Swapping residues in a nanobody against a cupin-domain protein: what each change did at the interface

The residue to look at first on this target is a phenylalanine that sits out on the surface, on a strand, with lysines right beside it. In the starting model, five separate nanobody residues leaned on it. The target is a cupin type-2 domain-containing protein (the sequence may be one domain of it), and the binder is a single-domain antibody of 118 residues. Everything here, structures and outcomes alike, was computed; no binding was measured in a lab.

Target sequence: MTDPREELTSSDKKREELIGKVLATNDLLQYQDGTVASRMIVFKKAGTITLFAFDAGEGLSEHSAPYDAILTVTDGEADVTIEGKPFTVRAGEMIILPANKPHGVQAKKRFKMTLTMIRE
Starting nanobody: EVQLVESGGGLVQPGGSLRLSCAASGYDVDILASGWYRQAPGKGREFVAAIRVDGGTEYADSVKGRFTISRDNSKNTVYLQMNSLRAEDTAVYYCAALDDVFLRPNYWGQGTQVTVSS

In silico complex, binder last:
């Protein structure tokens, strides 16, 4: 395991450096102009937790996944589509994306979210 | 520590074939989606192929029918079989680990050069 003295450096000292610390979720990933940034903070056989930061006007086109995914907005608000039906998810709110159904995400304005998937 | 190491690049004549390998460490390749991207000189990095956790695949239109992505979980390795190579396929090819919900790259390899030339 890596030395906590180095937890702020960028190399590949990723999730071990996060364990046992109070994390300000919105500080873990910064917005990037003209794109959607992401950072996986947990990835295991049992599931994943990934952070996303969307610049205004960006989005992710419709995809599906074989497990339910929990989308939690942590900053701003997201326009989420599930099977063509629109939802607005605001900071502090979540929506569960159903397995094997198409879903997409759009940012009218910047927003951040976490995406949690449990594989069982 | 997540590491992705590409190999198998080289010089090949048009119409030839190469197989690229991406050896993963720090995680099991069957828990994340995997992808291949490429970057020609002076251009941006472009999507080539992806394989999802469930084995589903996606390809860029420019390579469909010629390239095949695959995964060998026992060797913790992802492959790109490239057939019928053309000069326009010349690029540095990068392996990436992707989130499986939206296929966004989170980790990159160092790249391996593929050159298609007479």
């Amino acid at each position: 395991m890596t030395d906590p003295r180095e937890e702020l450096t960028s190399s590949d000292k990723k999730r071990e450096e996060l364990i046992g610390k109070v994390l300000a979720t919105n500080d873990l990933l910064q917005y990037q102009d003209g794109t959607v940034a992401s950072r996986m903070i947990v990835f295991k056989k049992a599931g994943t937790i990934t952070l996303f930061a969307f610049d205004a006007g960006e989005g992710l086109s419709e995809h599906s996944a074989p497990y339910d995914a929990i989308l939690t907005v942590t900053d701003g608000e997201a326009d989420v589509t599930i099977e063509g039906k629109p939802f607005t998810v605001r900071a502090g709110e979540m929506i569960i994306l159903p397995a094997n159904k198409p879903h997409g995400v759009q940012a009218k304005k910047r927003f951040k979210m976490t995406l949690t998937m449990i594989r069982e | 520590e997540v590491q992705l190491v590409e190999s198998g690049g080289g010089l090949v004549q048009p119409g030839g074939s190469l197989r690229l390998s991406c050896a993963a460490s720090g995680y099991d390749v069957d828990i994340l989606a995997s992808g291949w991207y490429r970057q020609a000189p002076g251009k941006g990095r472009e999507f080539v192929a992806a394989i999802r956790v469930d084995g589903g695949t996606e390809y860029a239109d420019s390579v469909k029918g010629r390239f095949t992505i695959s995964r060998d979980n026992s060797k913790n390795t992802v492959y790109l079989q490239m057939n019928s190579l053309r000069a326009e396929d010349t690029a540095v090819y990068y392996c990436a680990a992707l989130d499986d919900v939206f296929l966004r790259p989170n980790y990159w390899g160092q790249g391996t050069q593929v050159t298609v030339s007479s």

Numbers run straight along each chain as shown, not in an antibody numbering scheme. The surface phenylalanine is the target's Phe43, and the binder's Val2, Tyr27, Ile31, Leu32 and Tyr107 all packed on it. Tyr27, Ile31 and Leu32 belong to CDR1. The long CDR3 did the rest of the work: Val101 and Phe102 sat among the target's Leu60, His103, Val105, Leu115 and Met117, Arg104 lay over Val36, Phe52 and Leu60, and Asn106 hydrogen-bonded to Ser38. The site is therefore largely greasy, with Lys44, Lys45 and Arg119 adding positive charge near CDR1. Each candidate below was one swap on the current lead, which at the outset was the starting nanobody.

1. Per the model, binding after aspartate 100 to lysine, relative to the current lead, moved sharply downward. The lead stayed as it was. Asp100 is in CDR3, where it had only light contact with the target's Ala65, Pro66 and Met117. With lysine there, the model gave no placement it could trust, so there are no new contacts to read. The swap reversed the charge and lengthened the side chain, which may have upset the loop, but the slight original contacts don't show why the predicted loss was so large.

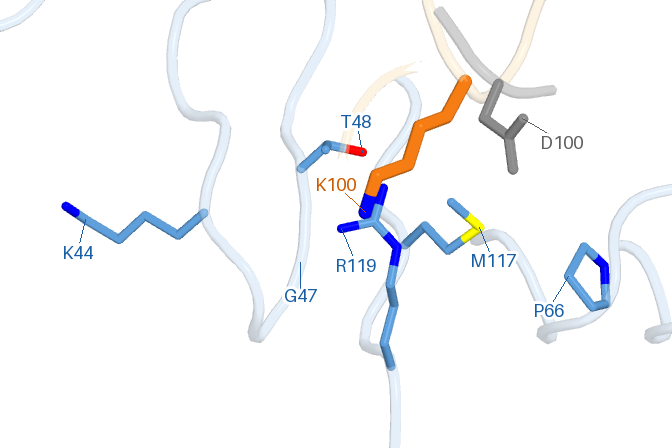
Aspartate 100 to lysine, laid onto the earlier design's pose, with the old side chain in gray, the new one in orange and target residues including Lys44, Pro66, Met117 and Arg119 in blue. Here and below, any dashes link polar atoms that lie close in one sampled model; the description keeps to bonds found in a majority of the models.

2. The leucine 32 to arginine variant of the binder lost a great deal of predicted affinity, so the lead was kept. Leu32, in CDR1, had packed on the target's Met40 and Phe43. The arginine version had no reliable modelled position. A likely reason is that a charged side chain was a poor replacement for a greasy one facing methionine and phenylalanine.

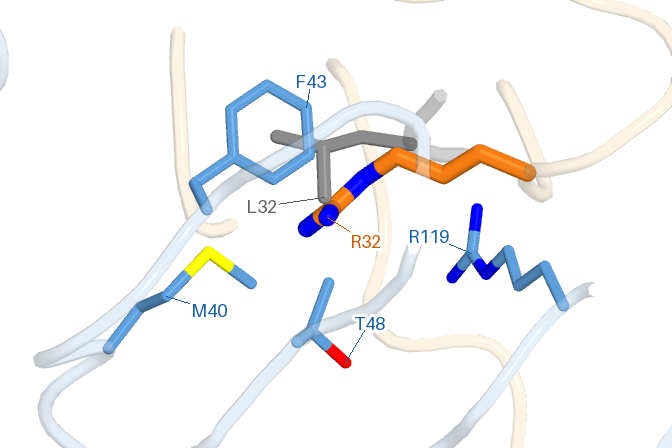
Leucine 32 to arginine, with the target's Met40, Phe43, Thr48 and Arg119.

3. Consider arginine 104 to phenylalanine, which was predicted to improve binding, by a clear margin. It became the current lead. In CDR3, the side chain of Arg104 had hydrogen-bonded to the target's Thr35 and to the backbone of Val36, while also packing on Val36, Phe52 and Leu60. Phe104 gave up both hydrogen bonds, kept all three packing partners and added Ser38. Nearby, the binder's Val101 also picked up the target's His103. The probable explanation is that an uncharged aromatic ring suited this mostly greasy pocket better than a charged side chain did.

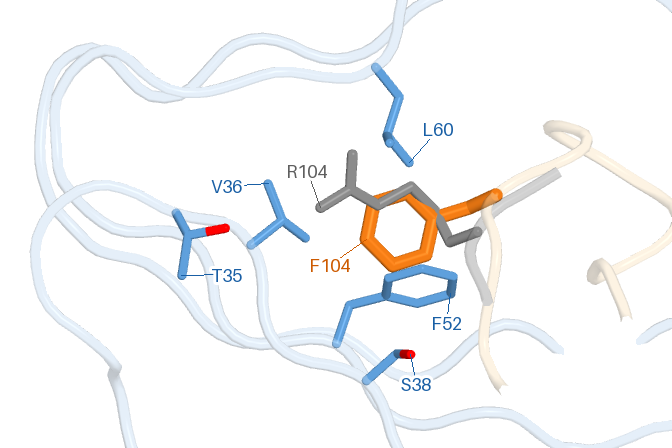
Arginine 104 to phenylalanine, with the target's Thr35, Val36, Ser38, Phe52 and Leu60.

4. Per the model, binding after tyrosine 107 to tryptophan, relative to the current lead, moved upward, again clearly. This swap was carried forward too, alongside Phe104. Tyr107 sits near the end of CDR3 and, in the lead's model at this stage, packed on the target's Met40. Trp107 held Met40 and reached Phe43 as well, while the binder's Leu32 let go of Phe43. The larger aromatic surface probably covered this greasy patch more fully, even with that exchange.

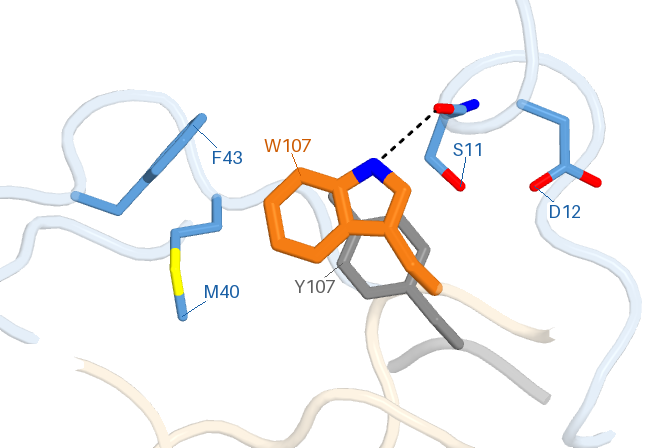
Tyrosine 107 to tryptophan, with the target's Ser11, Asp12, Met40 and Phe43.

5. The aspartate 99 to isoleucine variant lost much of its predicted affinity and was dropped. Asp99, in CDR3, had only brushed the target's Met40, Thr50, Phe52 and Leu115. Ile99 packed properly on Met40 and Thr50, but other contacts shifted: the binder's Ile31 lost Lys44, while Leu32 and Asn106 both lost Met40, even as Leu32 regained Phe43. One inference is that the bulkier greasy side chain gained its own contacts at its neighbors' expense.

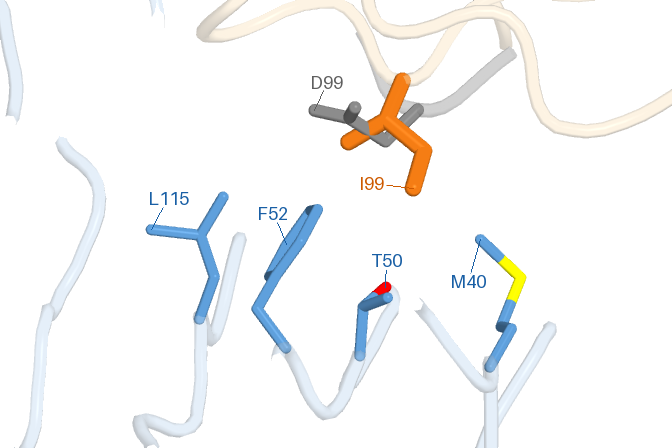
Aspartate 99 to isoleucine, with the target's Met40, Thr50, Phe52 and Leu115.

6. Consider leucine 32 to glutamate, which was predicted to worsen binding severely. The lead did not change. By now Leu32 packed on the target's Met40 alone. Glu32 kept that contact, added Thr48 and formed a salt bridge with Arg119, so on paper it had more partners than before. The modelled contacts don't account for the drop; perhaps the cost of burying a charge beside greasy residues outweighed the salt bridge.

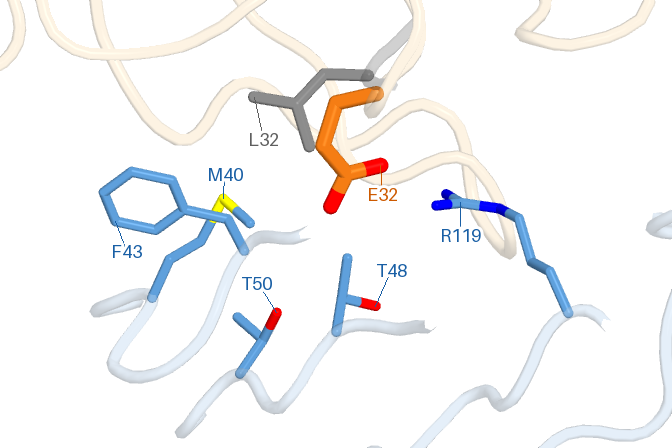
Leucine 32 to glutamate, with the target's Met40, Phe43, Thr48, Thr50 and Arg119.

7. Per the model, binding after asparagine 106 to histidine, relative to the current lead, moved neither up nor down to any real extent. The lead kept its asparagine. Asn106, in CDR3, hydrogen-bonded to the target's Ser38 and packed on Met40. His106 did both and added Phe52. Elsewhere in the loop, Val101 gained a hydrogen bond from its backbone to His103, and Phe102 touched Gly104. Histidine is also polar and able to hydrogen-bond, which probably explains why the two were so nearly interchangeable.

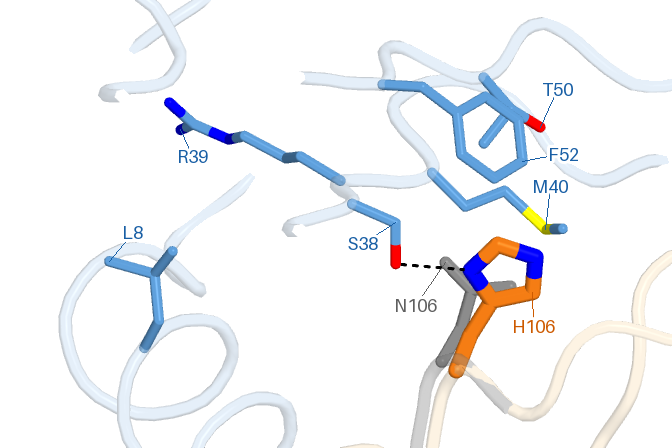
Asparagine 106 to histidine, with target residues including Ser38, Met40, Thr50 and Phe52.

8. The aspartate 54 to histidine variant roughly kept its predicted affinity, and the lead was left alone. Asp54 is in CDR2, at the margin of the interface, where it only grazed the target's Pro66. His54 packed on that proline more fully. A single contact at the rim probably counted for little either way.

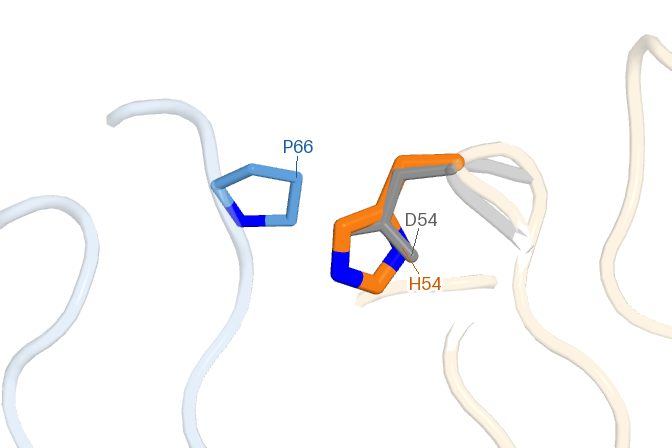
Aspartate 54 to histidine, with the target's Pro66.

9. Consider aspartate 99 to phenylalanine, which was predicted to worsen binding by a wide margin. Asp99 therefore stayed in the lead. It made the same faint contacts as before, with the target's Met40, Thr50, Phe52 and Leu115, and the phenylalanine version could not be placed with any assurance. Isoleucine had also fared badly here, so a greasy side chain seems a poor substitute for this aspartate, possibly because the loop had no room for one or relied on the charge.

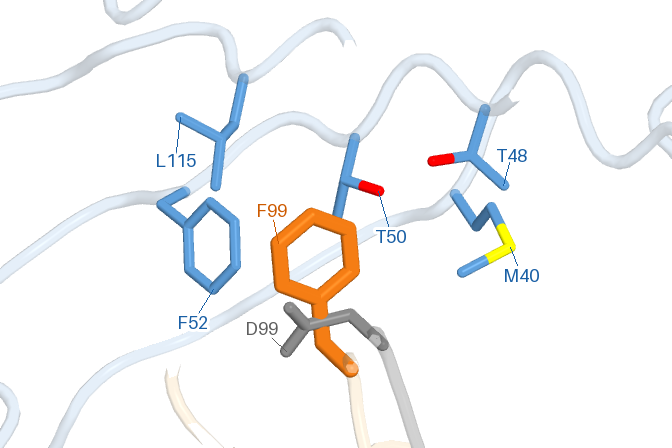
Aspartate 99 to phenylalanine, with the target's Met40, Thr48, Thr50, Phe52 and Leu115.

10. Per the model, binding after aspartate 54 to glutamate, relative to the current lead, stayed about level. No change was carried forward. The longer Glu54 packed on the target's Pro66, which Asp54 had only skimmed, and the binder's Pro105 gained a backbone hydrogen bond to Ser38. As with histidine, firmer contact with the proline brought no clear predicted benefit, in keeping with a position at the edge.

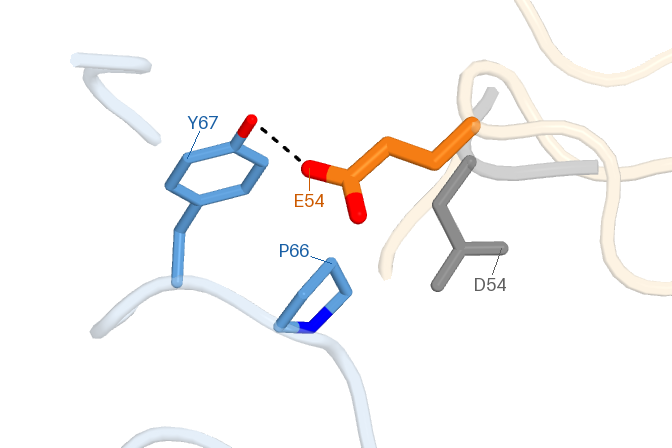
Aspartate 54 to glutamate, with the target's Pro66 and Tyr67.

11. The valine 101 to isoleucine variant held its predicted affinity at about the same level, so the lead kept valine. Val101, in CDR3, packed on the target's Ala69, His103, Leu115 and Met117. Ile101 kept all of these except His103. The two side chains are both greasy and differ little in size, which is probably why the exchange made so little difference.

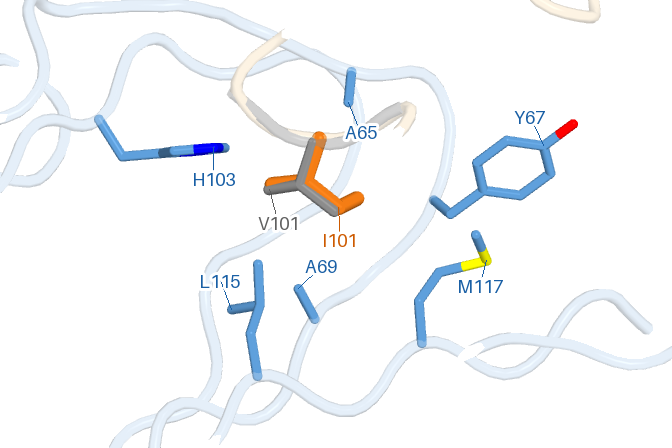
Valine 101 to isoleucine, with target residues including Ala69, His103, Leu115 and Met117.

12. Consider phenylalanine 102 to threonine, which was predicted to worsen binding drastically. The lead was unchanged. Phe102 was the best-connected residue of CDR3, packed on the target's Leu60, Leu97, His103, Val105 and Leu115, with its backbone hydrogen-bonded to His63. Threonine left the model without a dependable pose. The small, partly polar side chain probably could not fill the space that the aromatic ring had occupied.

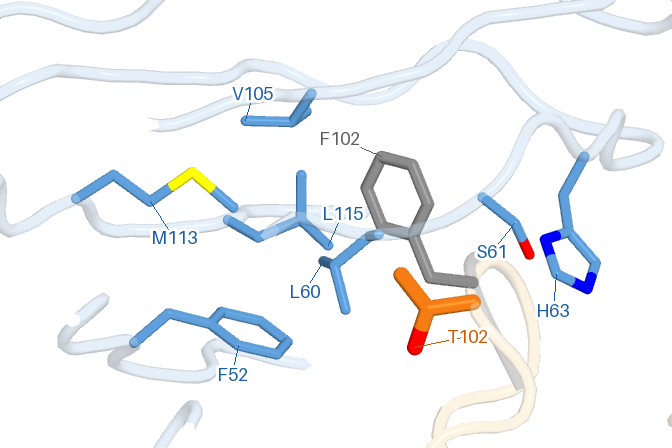
Phenylalanine 102 to threonine, laid onto the earlier design's pose, with target residues including Leu60, His63, Val105 and Leu115.

13. Per the model, binding after isoleucine 31 to aspartate, relative to the current lead, moved downward, plainly though not drastically. Ile31 was retained. In CDR1 it packed on the target's Phe43, Lys44 and Lys45, and its backbone hydrogen-bonded to Arg119. Asp31 kept the backbone bond and both lysines, and formed a salt bridge with Lys45, but lost Phe43. The likely reading is that the new charge pairing did not make up for the lost greasy contact.

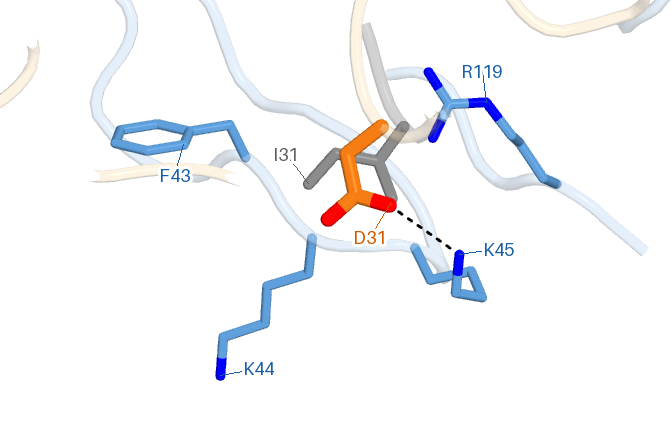
Isoleucine 31 to aspartate, with the target's Phe43, Lys44, Lys45 and Arg119.

14. The leucine 32 to aspartate variant lost a large share of its predicted affinity, and leucine remained in the lead. Leu32 was still packed on the target's Met40; for Asp32 the model offered no pose worth reading. Arginine and glutamate had also failed to match leucine in the predictions, so a charge of either sign appears unwelcome at this spot.

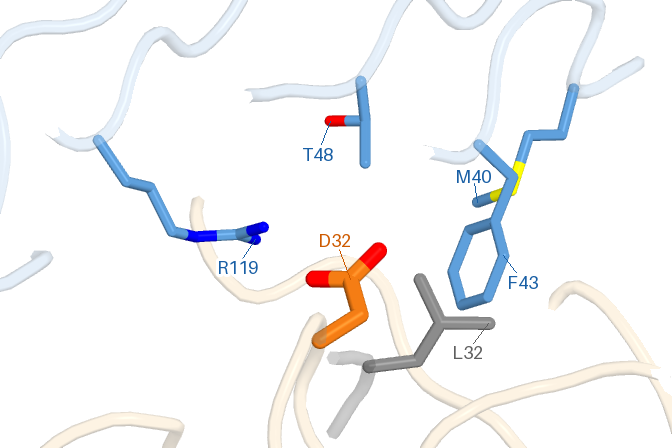
Leucine 32 to aspartate, with the target's Met40, Phe43, Thr48 and Arg119.

15. Consider tyrosine 27 to arginine, which was predicted to worsen binding heavily. The lead kept its tyrosine. Tyr27, at the start of CDR1, packed on the target's Phe43. No arginine pose could be relied on. Arginine removed an aromatic ring from beside Phe43 and put a positive charge near Lys44, and either could have contributed.

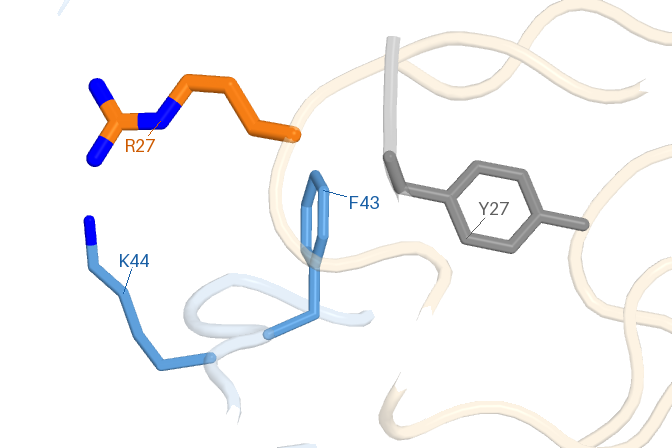
Tyrosine 27 to arginine, laid onto the earlier design's pose, with the target's Phe43 and Lys44.

16. Per the model, binding after asparagine 106 to leucine, relative to the current lead, moved clearly downward. Asparagine stayed. Leu106 still packed on the target's Met40 but could no longer hydrogen-bond to Ser38. Histidine had kept that bond and its predicted binding, so the missing bond is the likeliest cause here.

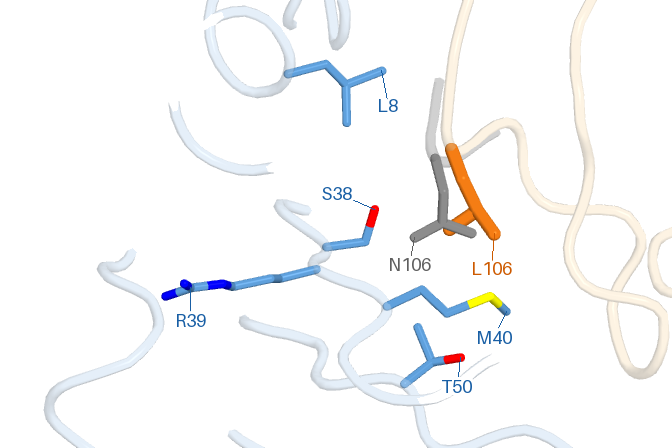
Asparagine 106 to leucine, with target residues including Ser38, Arg39, Met40 and Thr50.

17. The asparagine 106 to arginine variant lost far more predicted affinity, and the lead stood. Arg106 kept the hydrogen bond to the target's Ser38 and packed on it, but gave up Met40. Gains elsewhere, with Asp54 on Pro66, Asp100 on Met117 and a backbone bond from Val101 to His103, did not offset this. The bond to Ser38 was evidently not enough by itself; arginine's size and charge, close to the target's Arg39, may have been the problem.

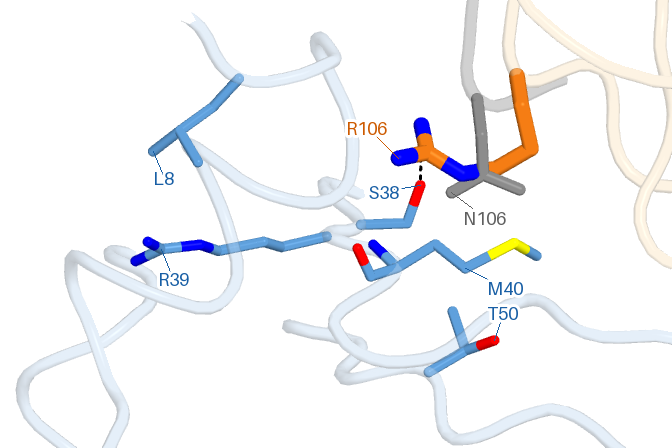
Asparagine 106 to arginine, with target residues including Ser38, Arg39, Met40 and Thr50.

18. Consider leucine 32 to phenylalanine, which was predicted to worsen binding greatly. Leucine was kept once more. Phe32 packed on the target's Met40 and also on Phe43, and two other binder residues gained contacts: Phe102 with Gly104 and Trp108 with Arg5. Nothing in those contacts explains the fall. The larger ring may simply have fitted poorly.

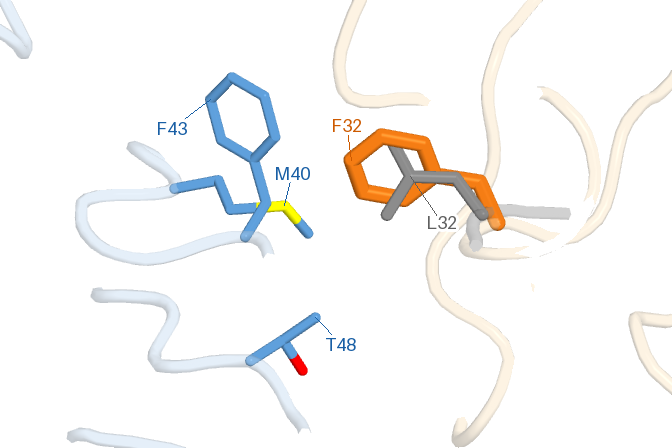
Leucine 32 to phenylalanine, with the target's Met40, Phe43 and Thr48.

19. Per the model, binding after phenylalanine 102 to histidine, relative to the current lead, moved steeply downward, and phenylalanine was kept. The contacts at stake were those with the target's Leu60, Leu97, His103, Val105 and Leu115. The histidine version had no credible placement. Histidine is aromatic too, but smaller and more polar, so it was probably a poor match for such greasy surroundings.

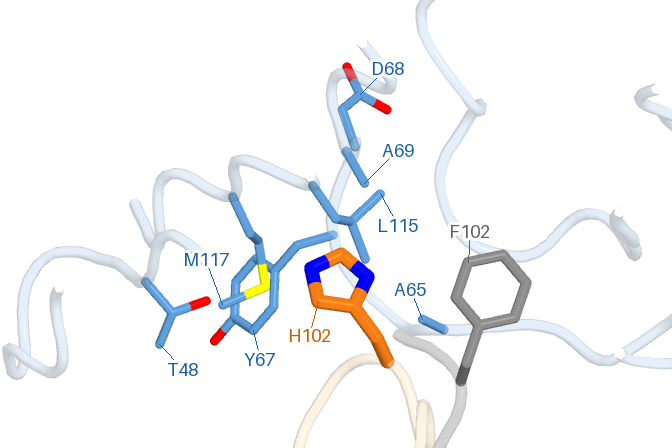
Phenylalanine 102 to histidine, with target residues including Ala65, Ala69, Leu115 and Met117.

The overall best was therefore the starting nanobody with two swaps, arginine 104 to phenylalanine and tyrosine 107 to tryptophan. Together they were predicted to bind far better than the start, though the model was only moderately confident of the interface.

Final nanobody: EVQLVESGGGLVQPGGSLRLSCAASGYDVDILASGWYRQAPGKGREFVAAIRVDGGTEYADSVKGRFTISRDNSKNTVYLQMNSLRAEDTAVYYCAALDDVFLFPNWWGQGTQVTVSS

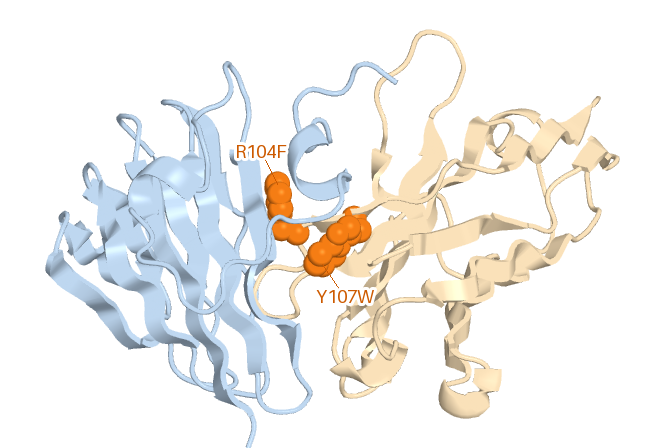
The whole final complex, with the target in pale blue, the binder in pale orange and the side chains that differ from the start as orange spheres.

What does this target want from a binder? The predictions favored a greasy, well-shaped CDR3 with a few polar residues kept in place. Phe102 looked like the anchor among Leu60, Leu97, His103, Val105 and Leu115, and neither a small side chain nor a more polar ring replaced it. Position 101 accepted valine or isoleucine. Position 104 favored phenylalanine over arginine against Val36, Phe52 and Leu60, and position 107 favored tryptophan over tyrosine against Met40 and Phe43, though only one replacement was tried at each.

Position 106 called for a side chain that could hydrogen-bond to Ser38 and still pack on Met40: asparagine and histidine did both, leucine lost the bond, and arginine lost the packing. In CDR1, the predictions favored tyrosine at 27 and isoleucine at 31, both against Phe43, with one alternative tested at each. Leucine at 32 outdid both charged residues and phenylalanine, so greasiness alone was not enough there.

The things to avoid were charges set against the Met40 and Phe43 patch, even where a salt bridge to Lys45 or Arg119 looked available, and casual replacement of Asp99 and Asp100. Those two aspartates touched the target only lightly, yet every swap tried there was predicted to be costly, for reasons the contacts leave open. Position 54, out by Pro66, mattered little in the predictions and looks like the freest place for changes made for other reasons.